The binder covers a mostly helical surface of the target, a histidine kinase/HSP90-like ATPase domain-containing protein from a Clostridiales bacterium. One side of this surface is rich in acidic residues, and the other is largely hydrophobic. The binder is a 94-residue minibinder that faces it with several strands and a loop.

Target sequence: MLNQPAEISLKVPAEREYALVIRTALGGVSVLKNLDVDAMDDLRTAADEAFDCLMHQSRKARTVEMQVYDSATHLTVVFQADLDPDAAQDCPDITEISRAVLETLVAQADLSLCSCGCVSKITLTLPKAVAQLA

Starting binder sequence: RILRAVIKADDVDELIEELIEEYENHGFELVSVRLREGHPKANTVYTLESEDGEDVVRIYPMEDGVVVIIDSYYGEDAEEVILELEDYEVKYRV

A model of the two together, with the target as the first chain:
């Protein structure tokens, strides 16, 4: 439940070159939120998969927006695609593969469909370590 | 370059042992077996690296198979292991 404003919001063109921008921003977030190295790697890998999933569907995405939400118990990263209903493309459906990959990389992955049947939003949720008392 | 493979298996432990053995036959070394506390689906991740460290293979157990994620510059040797699997249903993407 996301009742607070996003701590970070970043919108990029839905183009492969901009995956680097997303990875870099999440690298910085990971450091600021004290994620361990393995969690950082898993999160960045999940972000790459989410970005790739949103770009490779029967409808072209124009932009992808990443929003980061930080709470006391969870870090939540939301990717939302601006899908062009009039711009079809010939792409294999990879949603099943992406779901499996995302679900193994993060604690919870939710893929939301638009009325067009494409995935329009991917929500990744990571629990925070409550027992860190160093 | 990221290759992703979802491999179904009745005996997940046997598949993992076979994958590790085959990657070692292709010059990879198992460098990490890590436990992920708090992850609801998979608590063990196996990481293999090529000799020069340029290619990384991660094996994530699932309930009825594994997910293999290959992070490499060109990935030919790492991909070959996946393509050579017999008797498994494999779905993969580059």
């Amino acid at each position: 439940m996301l009742n607070q404003p996003a701590e970070i919001s970043l919108k990029v063109p839905a183009e492969r070159e901009y995956a680097l921008v997303i990875r870099t921003a999440l690298g910085g977030v990971s450091v600021l939120k004290n994620l361990d190295v393995d969690a950082m790697d898993d999160l960045r890998t999940a972000a790459d998969e989410a970005f790739d999933c949103l770009m490779h569907q029967s409808r072209k995405a124009r932009t992808v927006e990443m929003q980061v939400y930080d709470s006391a118990t969870h870090l939540t990263v939301v990717f939302q695609a601006d899908l062009d209903p009039d711009a079809a493309q010939d792409c294999p459906d990879i949603t099943e593969i992406s779901r499996a990959v995302l679900e193994t990389l993060v604690a919870q992955a939710d893929l939301s469909l638009c009325s067009c049947g494409c995935v329009s939003k991917i929500t990744l949720t990571l629990p925070k370590a409550v027992a860190q008392l160093a | 370059r990221i290759l992703r493979a979802v491999i179904k298996a009745d005996d997940v432990d046997e598949l993992i042992e076979e994958l590790i053995e085959e990657y070692e036959n292709h010059g990879f070394e198992l460098v990490s077996v890590r436990l992920r506390e708090g992850h609801p689906k998979a608590n063990t991740v196996y990481t293999l690296e090529s000799e020069d460290g340029e290619d990384v293979v991660r094996i994530y157990p699932m309930e009825d198979g594994v997910v293999v994620i290959i992070d490499s510059y060109y990935g030919e040797d790492a991909e070959e292991v996946i393509l050579e699997l017999e008797d498994y249903e494999v779905k993969y993407r580059v």

The target's acidic side runs through Asp38, Asp41, Asp42, Glu49 and Asp52, with Thr45 among them. The other side includes Ile94, Ile97, Ala100, Val101, Thr104, Leu105, Val106 and Ala107, along with the charged Glu103.

All structures and binding outcomes here are computed by a model, not measured. Each candidate makes a change to the binder and is compared with the baseline, the best design up to that point.

Q: Does I2N disrupt the binder's association with the target?

A: No, association is predicted to be promoted. Position 2, on the binder's first strand, has no lasting contact with the target as either Ile or Asn. Elsewhere, binder Arg58 gains a hydrogen bond to target Thr45 and binder Arg93 gains a salt bridge to target Glu49, while binder Arg4 loses its bridge to Asp52. Any benefit is probably indirect. I2N is carried forward into the baseline.

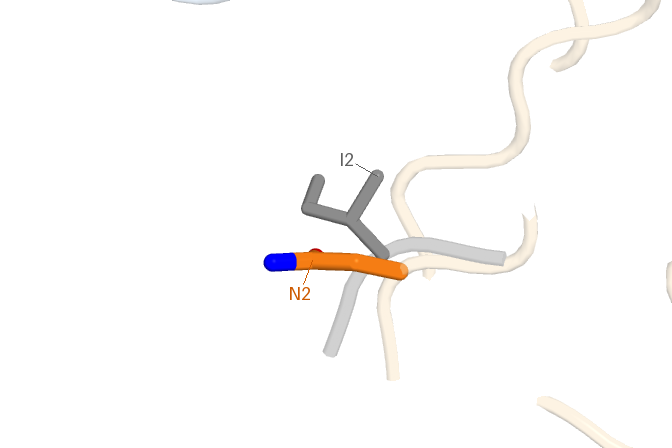
Close-up of I2N, with the old side chain in gray and the new one in orange; target residues, blue in these close-ups, are too distant to appear here. These views use one predicted model apiece and draw its polar contacts as dashes; the text follows the consensus of the predictions, so the two can differ.

Q: Should I expect A42S to boost binding?

A: No, expect essentially no change in predicted binding. Neither Ala nor Ser at this binder loop position engages the target steadily, so the added hydroxyl appears to find no partner. The baseline keeps Ala42.

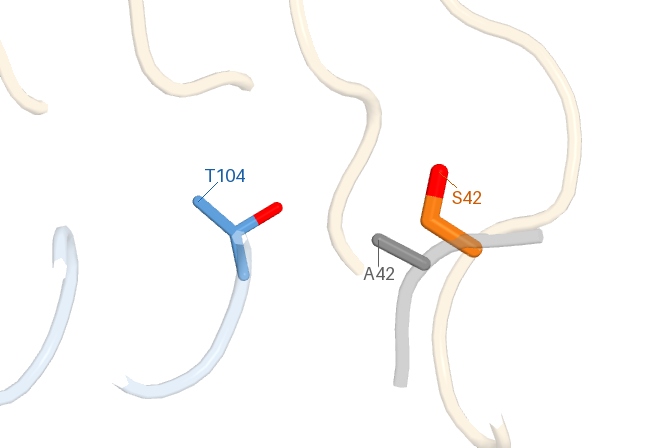
Close-up of A42S with target Thr104.

Q: Does R4M improve complementarity at the interface with the target?

A: No, predicted binding worsens greatly. Arg4, on the binder's first strand, forms a salt bridge with target Glu49 and rests against Val101. With Met, the model cannot place the binder reliably, so the new contacts are unknown. Met is long and flexible but uncharged, which suggests that the missing charge matters. Arg4 stays.

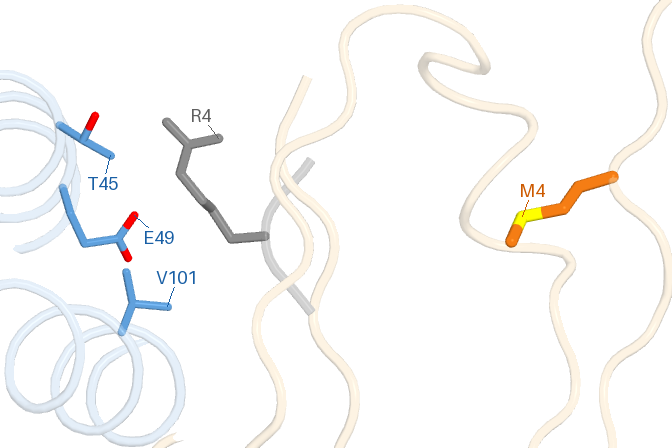
Close-up of R4M, overlaid on the baseline's pose, with target Thr45, Glu49 and Val101.

Q: Should I prioritize E37L when choosing which binders to make?

A: There is no particular reason to, as predicted binding is about the same. Glu37, in a binder loop, only grazes target Ala134, and Leu only grazes Val130. Such marginal contact probably buries too little surface to reward a hydrophobic side chain. The change is not kept.

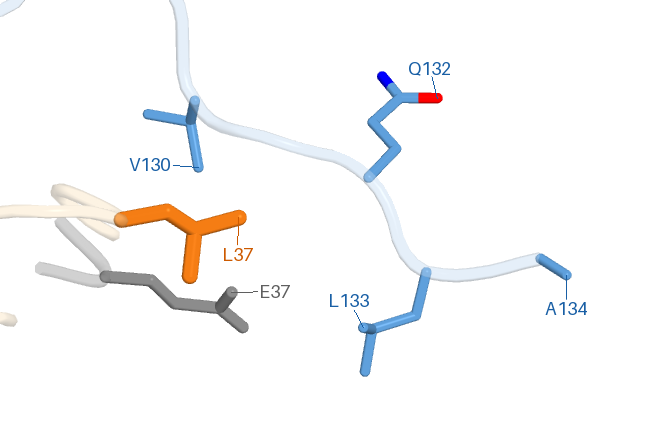
Close-up of E37L with target Val130, Gln132, Leu133 and Ala134.

Q: Should I expect P40Q to leave binding to the target intact, or change it?

A: Expect it to leave binding intact. Pro40, in a binder loop, lies against target Ala107. Gln gives up that contact, while binder Tyr60 gains contact with target Asp42. Either the proline's contribution is small or the gain offsets it. The baseline keeps Pro40.

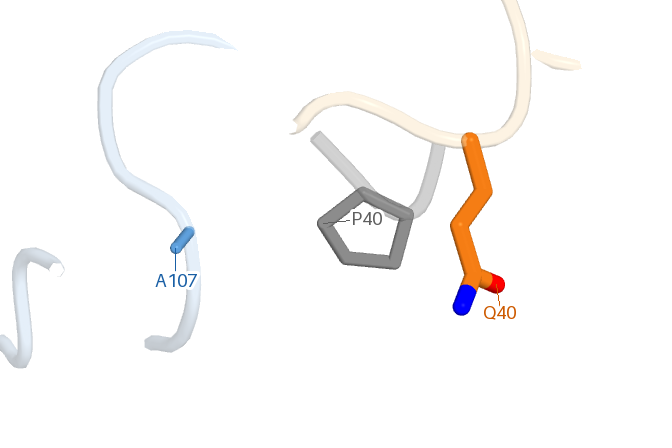
Close-up of P40Q with target Ala107.

Q: Does the R58F variant retain, exceed or fall short of the baseline's binding?

A: It is predicted to fall short. In the baseline, Arg58 on the binder's fourth strand makes a salt bridge to target Asp42 and a hydrogen bond to Thr45. Phe holds no contact, and the binder moves. Binder Arg34 lets go of target Asp38 and Asp42, and binder Arg36 leaves the Thr104 backbone, although Arg36 picks up Asp38 and Arg4 regains Asp52. An uncharged ring seems a poor substitute for arginine among these polar groups. Arg58 stays.

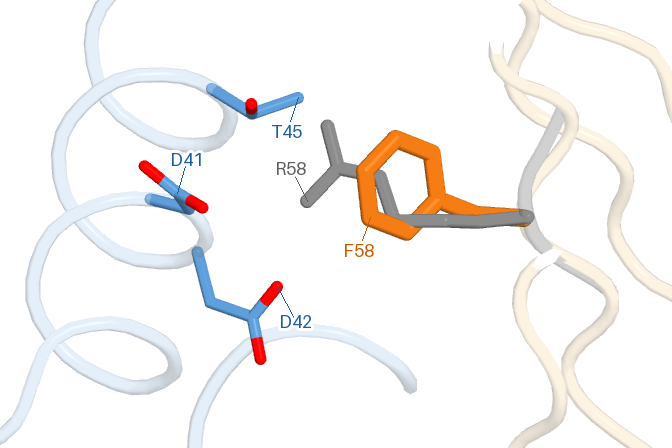
Close-up of R58F with target Asp41, Asp42 and Thr45.

Q: Does K91R disrupt the binder's association with the target?

A: Yes, the model predicts that association is disrupted. Lys and Arg at this position on the binder's sixth strand both lie against target Ile97, but with Arg the binder settles differently. Contacts are lost between binder Arg4 and target Val101, binder Val6 and Ile97, and binder Arg34 and Asp38. Arg4 meets Thr45 instead, and binder Arg36 engages Asp38. The bulkier tip of arginine may unsettle the hydrophobic packing nearby, even though the charge is conserved. Lys91 stays.

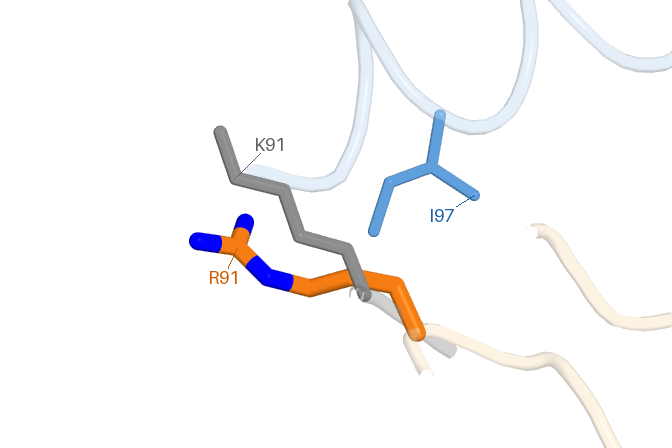
Close-up of K91R with target Ile97.

Q: Should I expect R36N to boost binding?

A: No, expect a decline. Arg36, on the binder's second strand, links the two sides of the site through a salt bridge to target Asp42 and a hydrogen bond to the Thr104 backbone. Asn touches and hydrogen-bonds to Asp38 instead. The binder repositions, and its Arg34 loses contact with Asp38 and Asp42. New contacts from binder Arg4, Pro40 and Lys41 to target Asp52, Val106 and Thr104, respectively, evidently do not compensate. Asn probably lacks the reach and charge this position needs, and Arg36 stays.

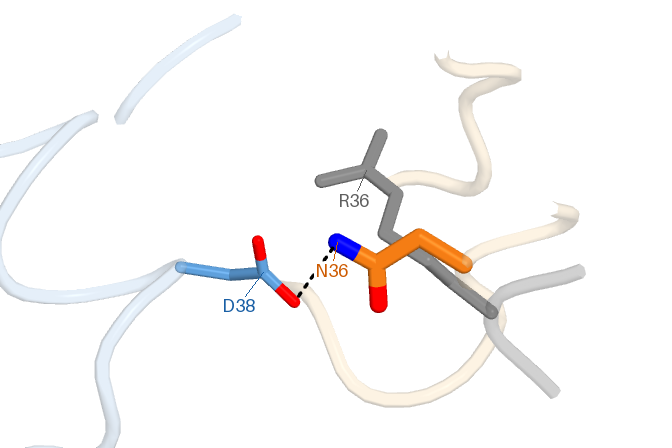
Close-up of R36N with target Asp38, the baseline overlaid on the candidate's pose.

Q: Does H26N improve complementarity at the interface with the target?

A: No, computed binding is essentially unchanged. Position 26 is in the binder's first helix, away from the target, and neither His nor Asn takes part in the interface. The baseline keeps His26.

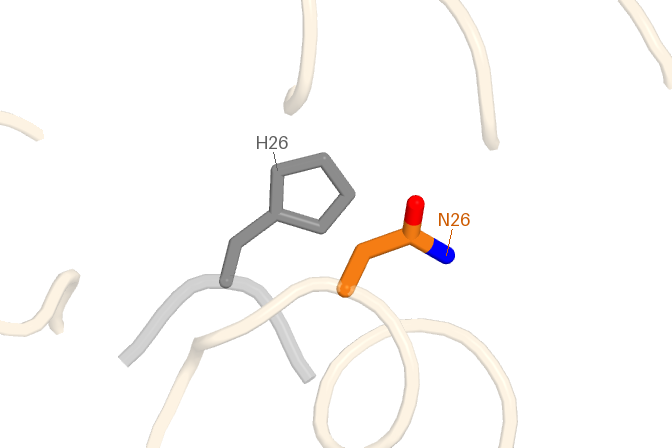
Close-up of H26N, with no target residue near enough to show.

Q: Should I prioritize I69S when choosing which binders to make?

A: No, deprioritize it, because predicted binding falls. Ile69, on the binder's fifth strand, nestles against target Thr45 and Leu105. Ser holds neither contact, and the hydrogen bond from binder Arg58 to Thr45 also disappears. A small polar side chain probably leaves a gap where the branched hydrocarbon fits. Ile69 stays.

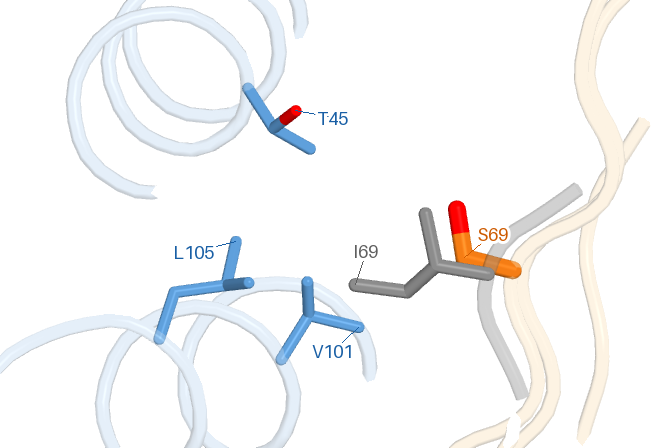
Close-up of I69S with target Thr45, Val101 and Leu105.

Q: Should I expect R34K to leave binding to the target intact, or change it?

A: Binding is predicted to stay intact. Arg34, on the binder's second strand, lies against target Asp38 and forms salt bridges with Asp38 and Asp42, whereas Lys merely brushes Asp38. The binder adjusts, and its Arg36 takes over the contact and salt bridge with Asp38 while releasing the Thr104 backbone. Binder Pro40 also reaches target Val106. The neighboring arginine seems to cover for the loss, but with no net gain the baseline keeps Arg34.

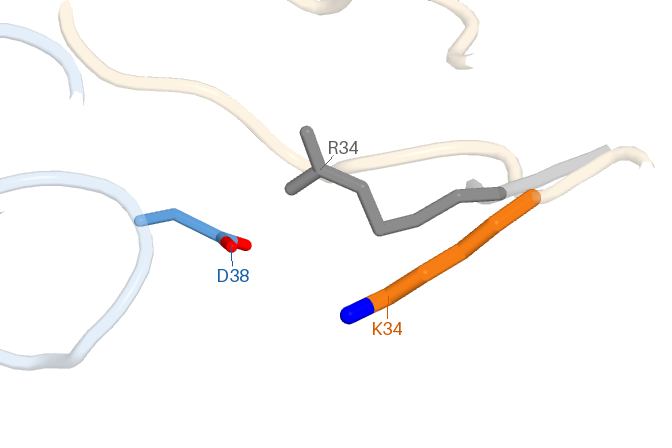
Close-up of R34K with target Asp38, the baseline overlaid on the candidate's pose.

Q: Does the R4F variant retain, exceed or fall short of the baseline's binding?

A: It falls far short in the model. Phe preserves the contact that binder Arg4 makes with target Val101 but cannot form the salt bridge to Glu49. Binder Ile69 also loses Thr45 and binder Arg93 loses Ile94, although binder Lys91 gains a bridge to target Glu96. Taken with R4M, this suggests that hydrophobic contact is not enough here without a positive charge facing Glu49. Arg4 stays.

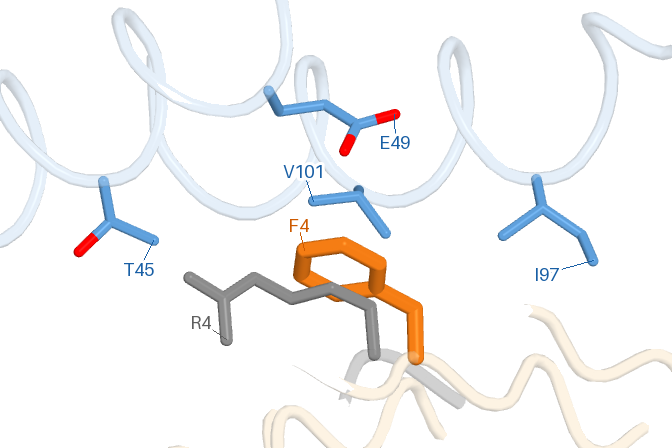
Close-up of R4F with target Thr45, Glu49, Ile97 and Val101.

Q: Does E37P disrupt the binder's association with the target?

A: No, association is predicted to be unaffected. Pro loses the faint contact between binder Glu37 and target Ala134 and adds none of its own. Charged, hydrophobic and rigid residues all fare alike at this loop position, so it probably contributes little. The baseline keeps Glu37.

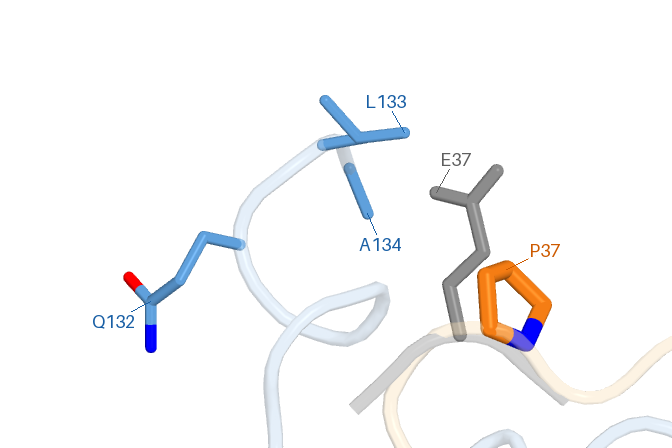
Close-up of E37P with target Gln132, Leu133 and Ala134.

Q: Should I expect H39L to boost binding?

A: Yes, the model predicts a boost. In the starting design, His39 in the binder's loop hydrogen-bonds to the target backbone at Thr104 and Val106, but in the current baseline it only skims the stretch from Thr104 to Ala107. Leu settles against Ala107. A nonpolar side chain in firm contact plausibly suits this hydrophobic edge better than a loosely held polar ring. H39L joins I2N in the baseline.

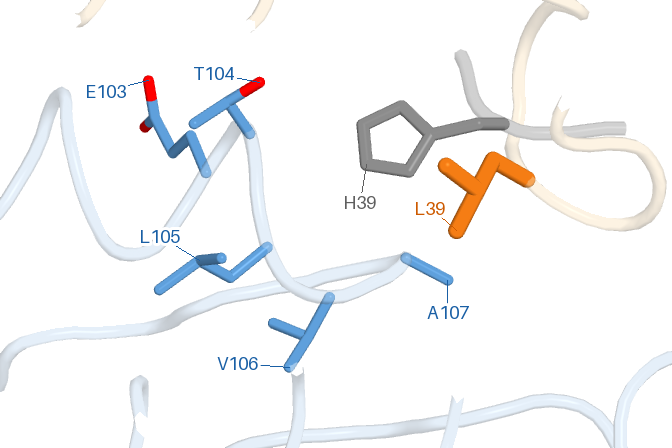
Close-up of H39L with target Glu103, Thr104, Leu105, Val106 and Ala107.

Q: Does V67W improve complementarity at the interface with the target?

A: No, predicted binding worsens sharply. Val67, on the binder's fifth strand, fits against target Val101 and Thr104. Trp reaches Thr45, Val101 and Leu105, but the binder is displaced. Binder Arg4 loses Val101, binder Val6 loses Ala100, and binder Tyr60 loses its hydrogen bond to Asp42. The large indole ring probably overfills this central spot at its neighbors' expense. Val67 stays.

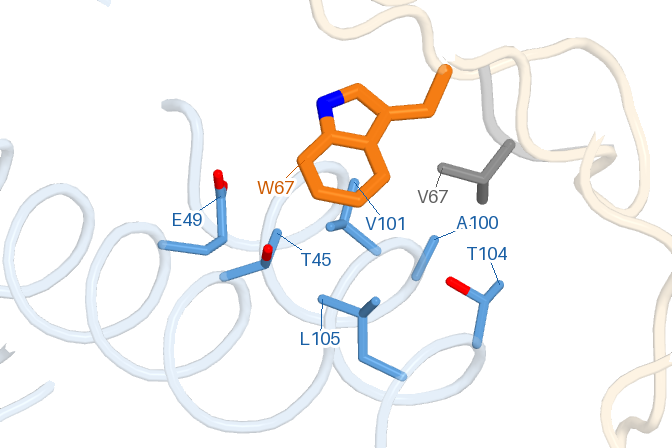
Close-up of V67W with target Thr45, Glu49, Ala100, Val101, Thr104 and Leu105.

Q: Should I prioritize M62R when choosing which binders to make?

A: Yes, prioritize it, because predicted binding rises. Met62, on the binder's fourth strand, makes only glancing contact with target Ala100. Arg lies along Ala100 and Thr104, forms a salt bridge with Glu103, and hydrogen-bonds to Thr104 and the Ala100 backbone. Binder Arg36 also gains a hydrogen bond to the target's Leu105 backbone. Arginine seems well matched here, with a stem that covers the helix and a tip that finds acidic and polar partners. M62R joins I2N and H39L in the baseline.

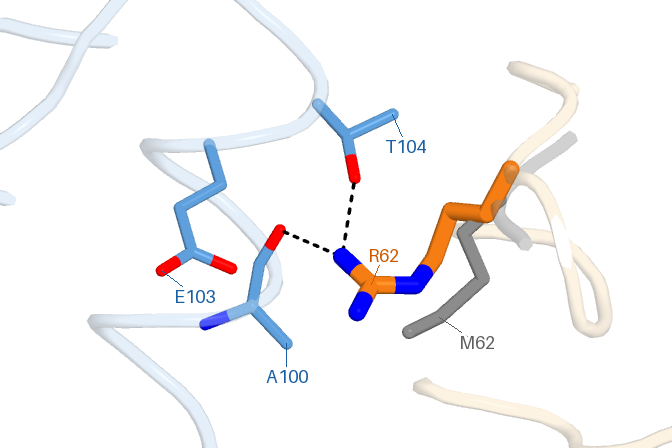
Close-up of M62R with target Ala100, Glu103 and Thr104.

Q: Should I expect T47I to leave binding to the target intact, or change it?

A: Expect a large change for the worse. Position 47, on the binder's third strand, has no sustained target contact as Thr or Ile. Even so, binder Arg34 loses target Asp38 and Asp42, and binder Arg36 trades the Thr104 backbone for Asp38, while binder Arg4 gains Asp52. A similar rearrangement is tolerated with R34K, so the contacts do not explain the size of the drop. Thr47 stays.

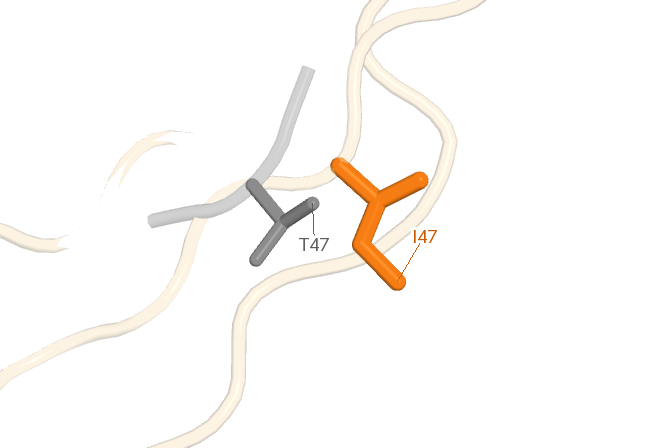
Close-up of T47I, the baseline overlaid on the candidate's pose, with no target residue near enough to show.

Q: Does the A9S variant retain, exceed or fall short of the baseline's binding?

A: It is predicted to retain it. This binder loop position lies clear of the target with either residue, so a small gain in polarity probably has nothing to act on. The baseline keeps Ala9.

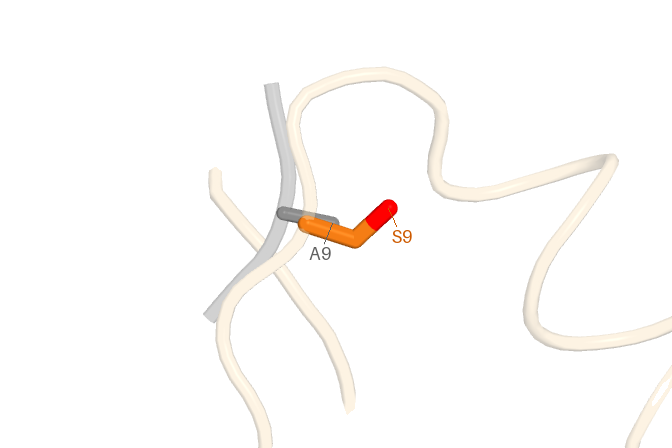
Close-up of A9S, with no target residue near enough to show.

Q: Does R58Q disrupt the binder's association with the target?

A: Yes, association is predicted to be severely disrupted. In this baseline, binder Arg58 hydrogen-bonds to target Thr45, while Gln finds no steady partner. Binder Tyr60 also loses both its hydrogen bond and its packing with Asp42, and binder Arg62 no longer rests on Thr104. Since both Phe and the polar Gln fare worse than Arg, the position probably needs length and positive charge, which may also steady nearby contacts. Arg58 stays.

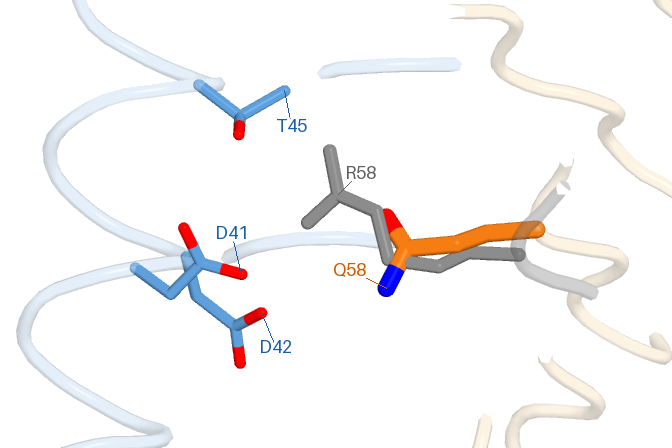
Close-up of R58Q with target Asp41, Asp42 and Thr45.

The best design overall is I2N+H39L+M62R. Its predicted binding is far better than that of the starting binder, and its interface is modelled with confidence.

Final binder sequence: RNLRAVIKADDVDELIEELIEEYENHGFELVSVRLREGLPKANTVYTLESEDGEDVVRIYPREDGVVVIIDSYYGEDAEEVILELEDYEVKYRV

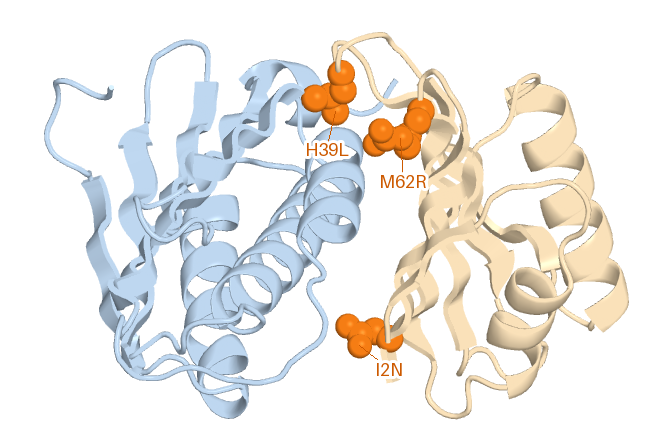
The whole final complex, with the target in pale blue, the binder in pale orange and the side chains that differ from the start as orange spheres.

On the target's acidic side, the predictions favor long, positively charged side chains. Binder Arg4 pairs with Glu49, Arg58 reaches Thr45, and Arg36 links Asp42 to the backbone of Thr104 and Leu105. Every neutral replacement tried at these positions lowers predicted binding, whereas position 34 accepts Lys. Binder Tyr60 and Arg93 also span polar and hydrophobic partners, though neither is tested by a change.

On the hydrophobic side, the predictions favor nonpolar residues of a fitting size: binder Val67 against Val101 and Thr104, Ile69 against Thr45 and Leu105, and Leu39, which in the final design meets Val106, Ala107 and Val130. Where this surface borders Glu103, they favor Arg at binder position 62.

The predictions argue against a bulky ring at binder position 67, a small polar residue at 69 and Arg in place of Lys91. Positions outside the interface also need care: the changes tried at 9, 26, 37 and 42 make little difference, yet the model prefers Asn to Ile at 2 and strongly prefers Thr to Ile at 47.